The target is a PAAR domain-containing protein from Pseudomonas: MQKTAYSPLYNNDVTYEYLRGLDRPPVSEEALATFSPAALAQVRESEAYKQAHPCTGIFRVAAEGGHTRNGGVIVRGTLGVEFRLADGREVAGARVGDCAVYPDGTEAQVVTGAGKANSQMALVGSRLSNGDEIINTPQGSLLLLQRKDVAWPDDFLPDVEN

The starting binder was a nanobody: QVQLVESGGGLVQAGGSLRLSCAASGRTVSDLTMGWFRQAPGKEREFVAAIMWGDLAIYYADSVKGRFTISRDNAKNTVYLQMNSLKPEDTAVYYCAANFLAYGELPNPRWYYYWGQGTQVTVSS

The site combined target strands bearing Phe83 and Leu143 to Leu145 with helices and loops bearing Leu22, Pro26, Phe35 and Tyr49. The nanobody's CDR2 loop lay near Phe83, while CDR3 reached across the leucines to the helices. Numbering is sequential along each chain and follows no antibody scheme.

All structures and binding effects described here were computed, and none was measured in a laboratory. Each mutant was built on and compared with the best design so far, called the template. Substitutions always refer to the binder.

The first mutant was M52F/Y103W. Met52 had rested on target Ser141, while Tyr103 lay against target Leu22, Leu143 and Leu145 and hydrogen-bonded to the Leu22 backbone. The prediction was a loss in affinity, and the template was kept. No reliable pose emerged, so crowding by the larger side chains is only a possible explanation.

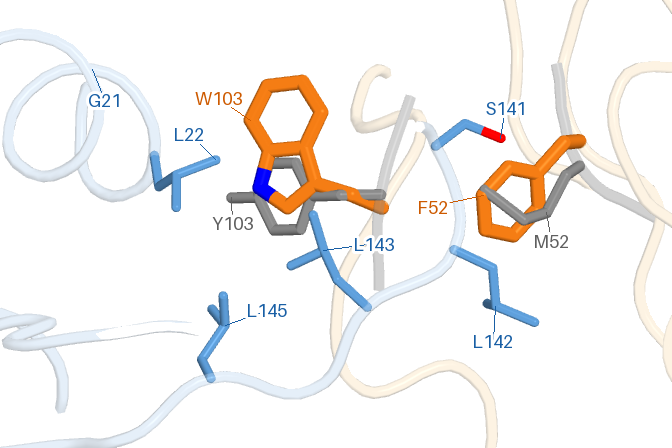
M52F/Y103W is shown near target Leu22, Ser141, Leu143 and Leu145, with old side chains gray, new ones orange and target residues blue. Here and below, any dashes link polar atoms that lie close in one sampled model; the text counts only contacts that most of the models share.

L56P/Y114N replaced a leucine touching target Ser141 and a tyrosine touching target Phe35. Binding was expected to fall far below the template's. The mutant could not be placed with confidence. Proline may have distorted CDR2, and asparagine offers little surface to an aromatic ring.

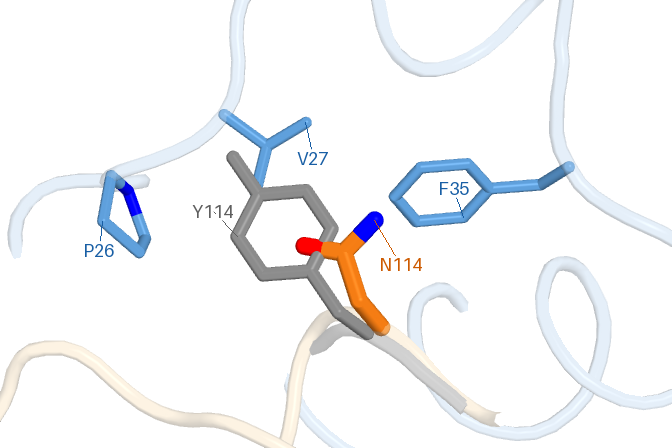
Y114N is overlaid on the template's pose beside target Pro26, Val27 and Phe35.

In F100E/R110F, the old Phe100 had grazed target Pro26, and Arg110 had leaned on target Tyr49 while its backbone bonded to Ser46. Predicted binding was enhanced, and this mutant became the template. Glu100 made no lasting contact, but Phe110 lay against target Glu45, Ser46 and Tyr49, with its backbone bonded to Ser46 and Lys50. A ring may suit this helix face better than a charged chain. Elsewhere, binder Gly104 gained a backbone hydrogen bond with target Ser141, while binder Asp55 lost its salt bridge to target Arg84.

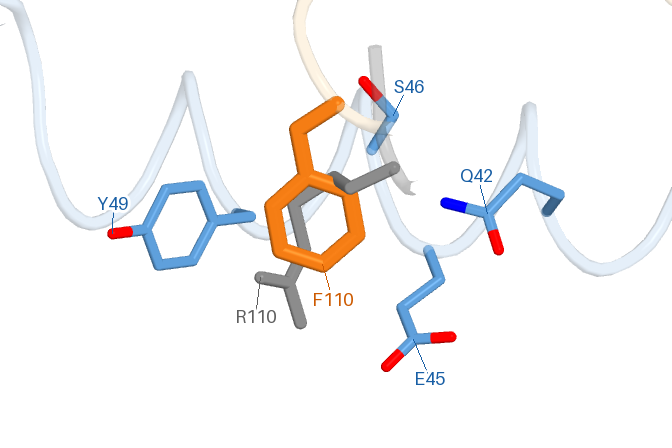
R110F is shown with target Gln42, Glu45, Ser46 and Tyr49.

Y103I/F110M altered that new phenylalanine along with Tyr103, which now touched target Leu22 and Ser141. The computed verdict was essentially no change, and the template stayed. Met110 reproduced the ring's contacts, suggesting that aromaticity was not essential there. Ile103 kept only target Ser141, but binder Leu101 took up contact with target Leu22, perhaps compensating.

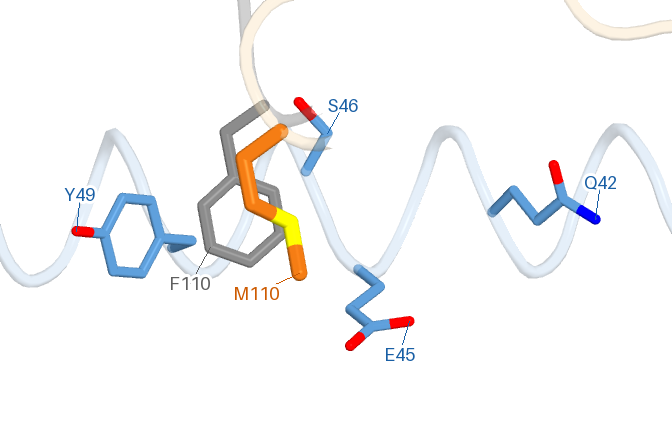
F110M is shown beside target Gln42, Glu45, Ser46 and Tyr49.

G104D/W111F changed a glycine whose backbone paired with those of target Ser141 and Leu143, and a tryptophan lying on target Leu22 and Leu145. Modelled association was strongly disfavored relative to the template, and no dependable pose was found. A charge beside the leucines, or the smaller ring at 111, could have been responsible.

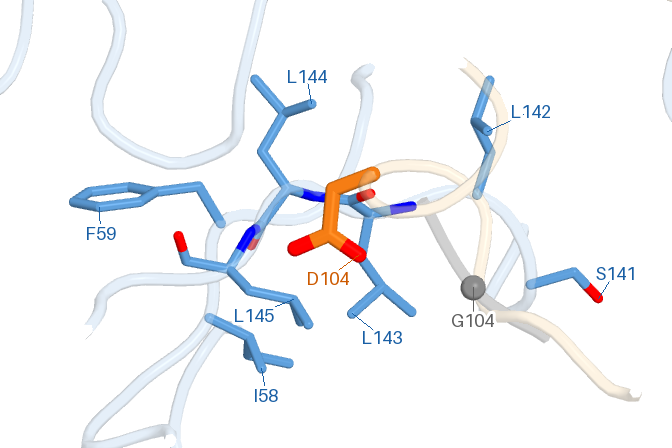
G104D is overlaid on the template's pose near target Ser141 to Leu145.

Next came L101R/Y113D. Leu101 had no stable contact, whereas Tyr113 touched target Val27 and hydrogen-bonded to Lys50. A large gain in affinity was predicted, and both substitutions were carried forward. Arg101 lay on target Leu22 and bonded to the backbones of Gly21, Leu22 and Arg24, while Asp113 sat against target Pro26 and Val27. Arginine can donate hydrogen bonds to several carbonyls at once, a plausible source of the gain, although neither substitution was tested alone.

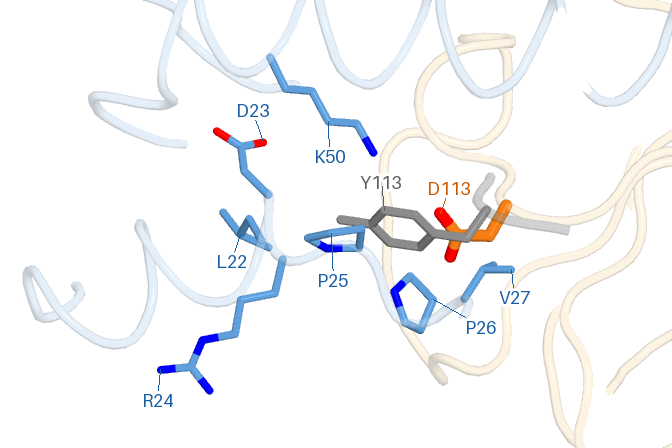
Y113D is shown with target Pro26, Val27 and Lys50.

D55G/A102V replaced an aspartate that only brushed target Arg84 and an alanine whose backbone bonded to target Ser141. Binding was expected to decrease sharply. The Gly55 backbone bonded to target Arg84, but Val102 scarcely reached Ser141, and binder Trp111 lost its hold on target Leu22 and Leu145. The branched valine may have displaced CDR3, or glycine may have loosened CDR2.

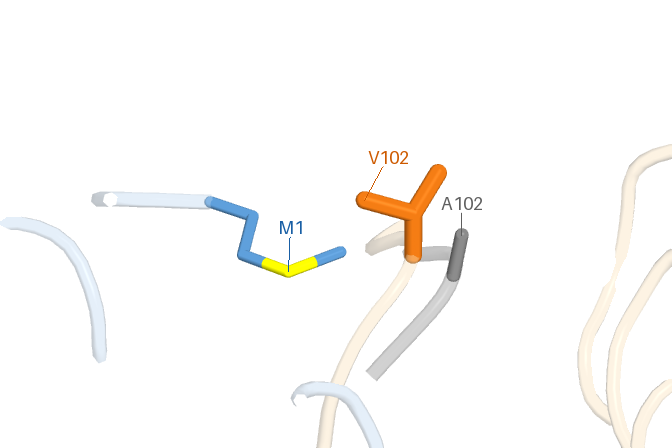
A102V is shown with target Met1.

G104Y/Y114L changed the glycine paired with target Ser141 and Leu143, and the tyrosine resting on target Val27 and Phe35. Predicted binding was greatly diminished. With no trustworthy pose, one can only infer that a ring at 104 obstructed the close backbone approach, or that leucine covered its patch less well.

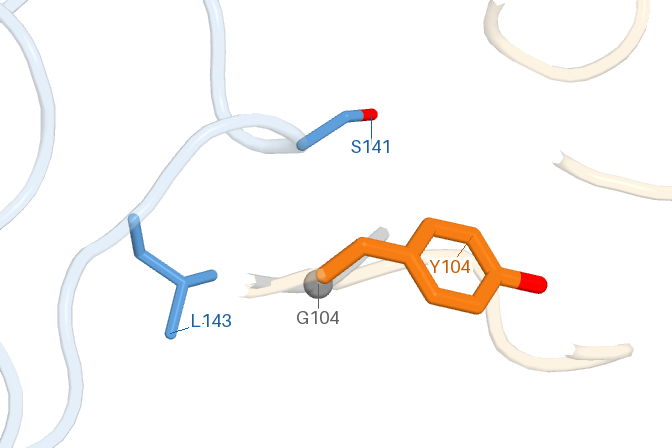
G104Y is shown beside target Ser141 and Leu143.

In W53R/L56K, the old Trp53 had no persistent partner, and Leu56 shared a backbone hydrogen bond with target Arg84. The computed verdict was improvement, making this the template. Arg53 likewise found no partner and Lys56 kept the same bond, so the contacts do not explain the gain. Charged side chains may simply have suited these positions better if they faced solvent.

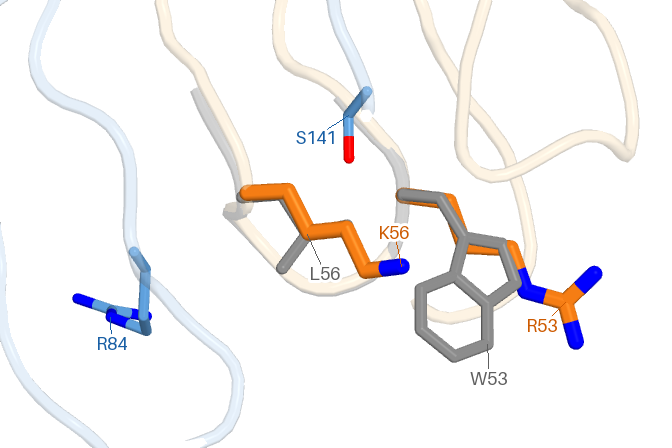
W53R/L56K is shown with target Arg84 and Ser141.

Y59L/G104N altered the backbone-paired glycine and Tyr59, which lay on target Val81, Ser119 and Met121 and hydrogen-bonded to Ser119. Association was predicted to be heavily disfavored. Leu59 touched target Leu79 and Val81 but made no hydrogen bond. Asn104 preserved the backbone pairing, yet binder Arg101 lost its bond to target Gly21 and approached the like charge of Lys50. Either the missing tyrosine or this CDR3 shift could have been costly.

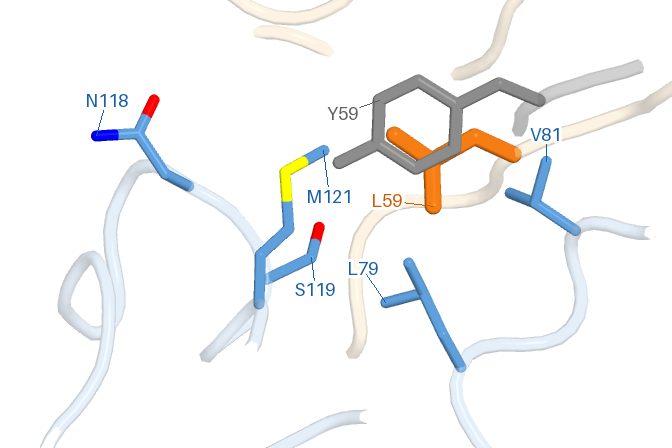
Y59L is shown among target Leu79, Val81, Ser119 and Met121.

Y103F/P109R replaced the tyrosine on target Leu22 and Ser141 and a proline that skimmed target Gln42. The pair gave a predicted gain in affinity and joined the template. Phe103 kept both contacts, so the hydroxyl appeared dispensable. Arg109 hydrogen-bonded to target Gln42 and formed a salt bridge with Glu45. That charge pairing is the likelier explanation, though it was not isolated.

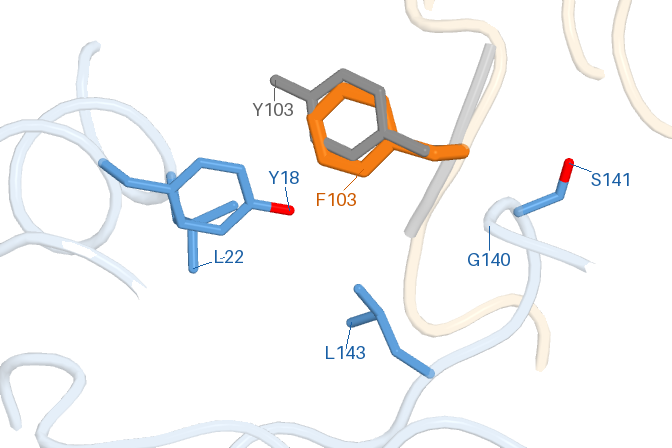
Y103F is shown with target Tyr18, Leu22, Ser141 and Leu143.

I58L/G104L changed an isoleucine in light contact with target Gly80, Val81 and Glu82, together with the glycine bonded to target Ser141 and Leu143. Binding was expected to drop steeply, and the pose was uncertain. Since the change at 58 was conservative and peripheral, added bulk at 104 seemed the more probable cause.

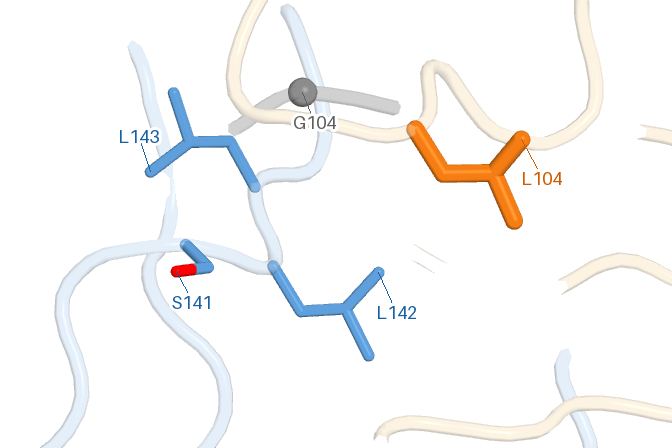
G104L is shown beside target Ser141, Leu142 and Leu143.

F103Q/G104M replaced the ring on target Leu22 and Ser141 and the backbone-paired glycine beside it. Modelled binding was much diminished. Gln103 touched target Tyr18, Ser141 and Leu143 but left Leu22, and binder Tyr59 and Asp62 lost packing against target Ser119. Met104 retained the backbone bonds, so a side chain here need not break the pairing, though accommodating one may disturb other contacts.

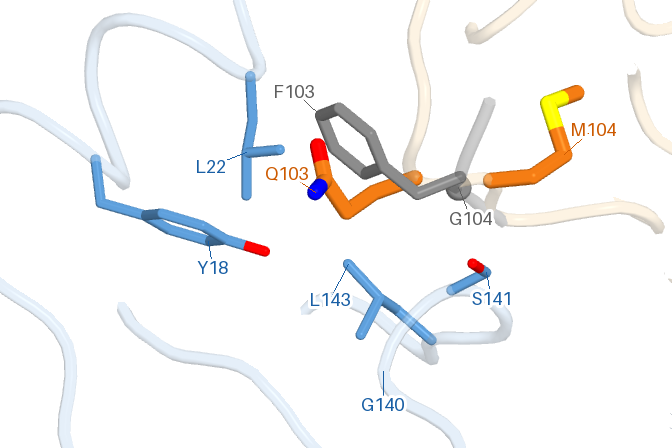
F103Q/G104M is shown with target Tyr18, Leu22, Ser141 and Leu143.

In I58A/R101F, the old Ile58 had brushed target Gly80 to Glu82, while Arg101 lay on target Leu22 and bonded to the Gly21 and Leu22 backbones. The predicted verdict was severe impairment. Both new residues made only glancing contacts. A phenyl ring cannot donate arginine's hydrogen bonds, which supports the inference that they mattered.

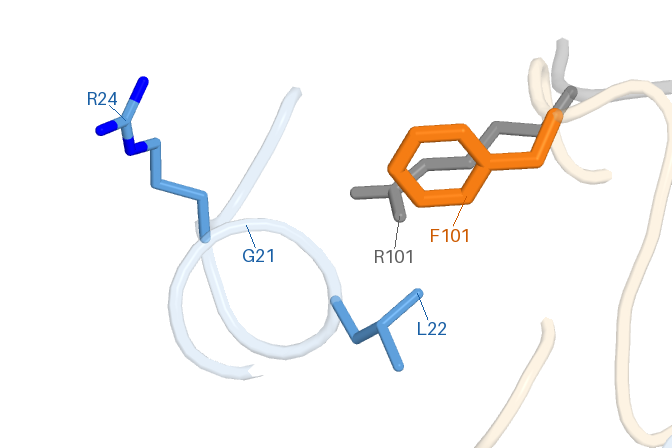
R101F is shown near target Gly21, Leu22 and Arg24.

R109G/D113E removed the arginine engaging target Gln42 and Glu45 and lengthened the aspartate against target Pro26 and Val27. Computed association was strongly disfavored, with no convincing pose. Glycine would forfeit the salt bridge and loosen the loop, while glutamate might fit poorly at 113.

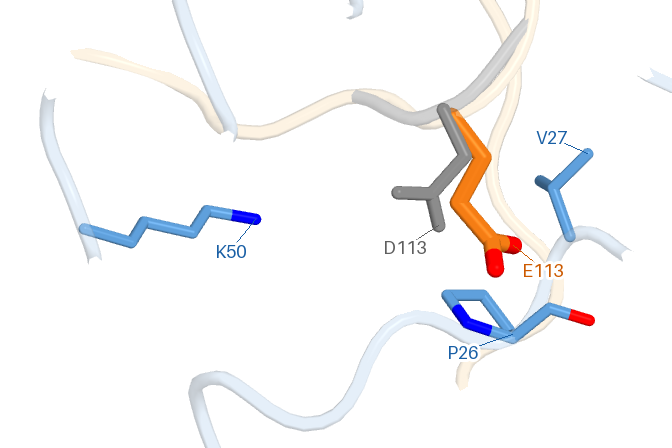
D113E is overlaid on the template's pose beside target Pro26, Val27 and Lys50.

Y59R/F110L replaced the tyrosine on target Val81, Ser119 and Met121 and the phenylalanine on target Glu45, Ser46 and Tyr49. A large loss in affinity was predicted. Leu110 kept the helix packing, though not the backbone bond to target Lys50, whereas Arg59 hardly engaged its surroundings. The contacts therefore pointed mainly to the missing tyrosine.

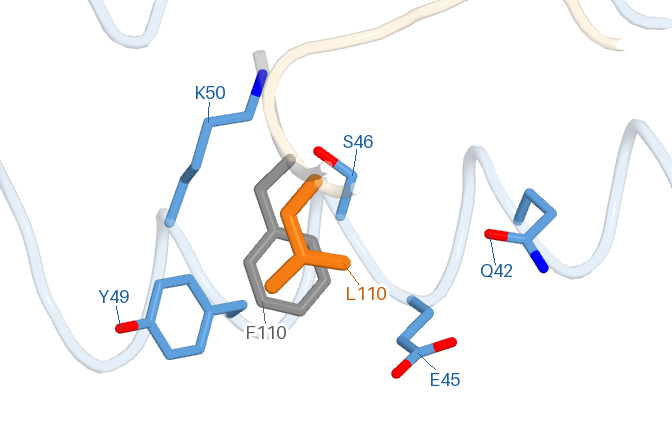
F110L is shown with target Glu45, Ser46, Tyr49 and Lys50.

F103I/D113G changed the ring touching target Leu22 and Ser141 and the aspartate touching target Pro26 and Val27. Binding was expected to decrease. Ile103 traded target Leu22 for Leu143, and Gly113 made only faint contacts. Isoleucine had been tolerated at 103 in an earlier pairing, so losing the side chain at 113 may have mattered more.

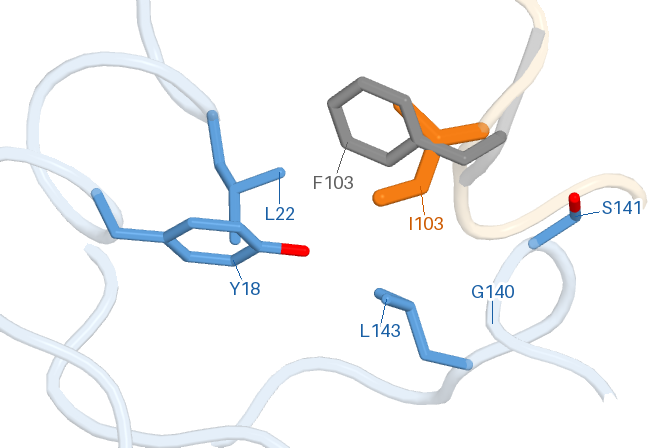
F103I is shown among target Tyr18, Leu22, Ser141 and Leu143.

Y59R/F110I again replaced the tyrosine bonded to target Ser119 and the phenylalanine against target Glu45, Ser46 and Tyr49. Predicted binding was greatly diminished, and the nanobody adopted a different pose. Arg59 had no stable contact, and Ile110 left the helix to graze target Met121. Weakening two separate anchors together may have undone the original orientation.

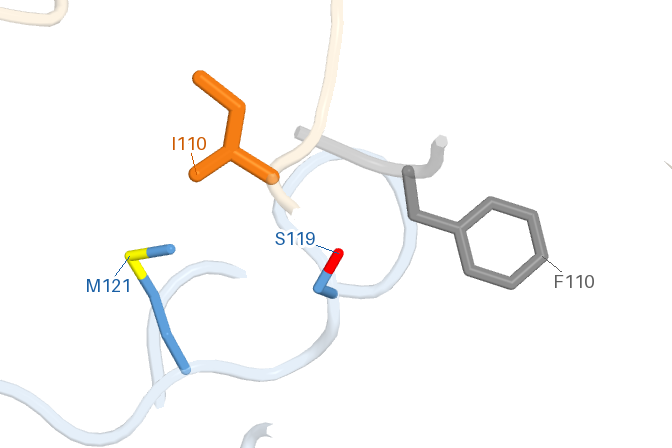
F110I is shown near target Ser119 and Met121, with the template overlaid on the mutant's pose.

The best design was thus the template carrying W53R/L56K/F100E/L101R/Y103F/P109R/R110F/Y113D. It had a confidently modelled interface and was predicted to bind far better than the starting nanobody.

Its sequence was: QVQLVESGGGLVQAGGSLRLSCAASGRTVSDLTMGWFRQAPGKEREFVAAIMRGDKAIYYADSVKGRFTISRDNAKNTVYLQMNSLKPEDTAVYYCAANERAFGELPNRFWYDYWGQGTQVTVSS

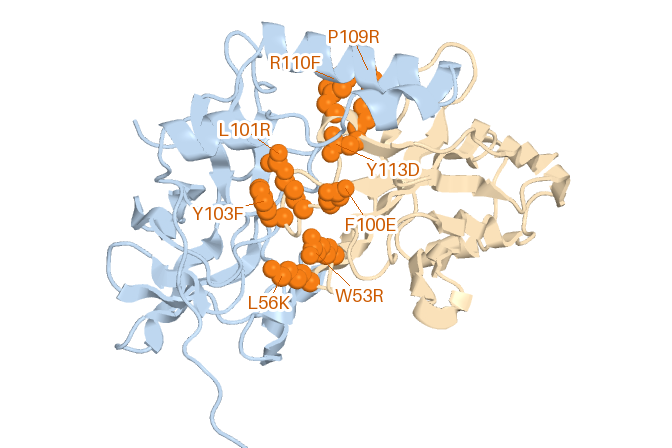
The whole final complex is shown with the target pale blue, the binder pale orange and side chains that differ from the start as orange spheres.

For this target, the predictions favor a CDR3 that pairs its backbone with target Ser141 and Leu143 through glycine at 104. Around it they favor arginine at 101 for the target's Gly21 and Leu22 carbonyls, a nonpolar residue such as phenylalanine at 103, and tryptophan at 111 over target Leu22 and Leu145. Along the helix, they favor arginine at 109 facing target Gln42 and Glu45, and phenylalanine or methionine at 110 against Tyr49. Binder Asp113 and Tyr114 cover target Pro26, Val27 and Phe35. In CDR2, tyrosine at 59 supplies both packing and a hydrogen bond to target Ser119, while 53 and 56 accept basic residues.

The predictions argue against any side chain at 104, against replacing Tyr59, and against stripping the hydrogen-bond donors from 101 or 109. Because substitutions always came in pairs, each preference remains an inference, best supported where different mutants agreed, as at 104 and 59.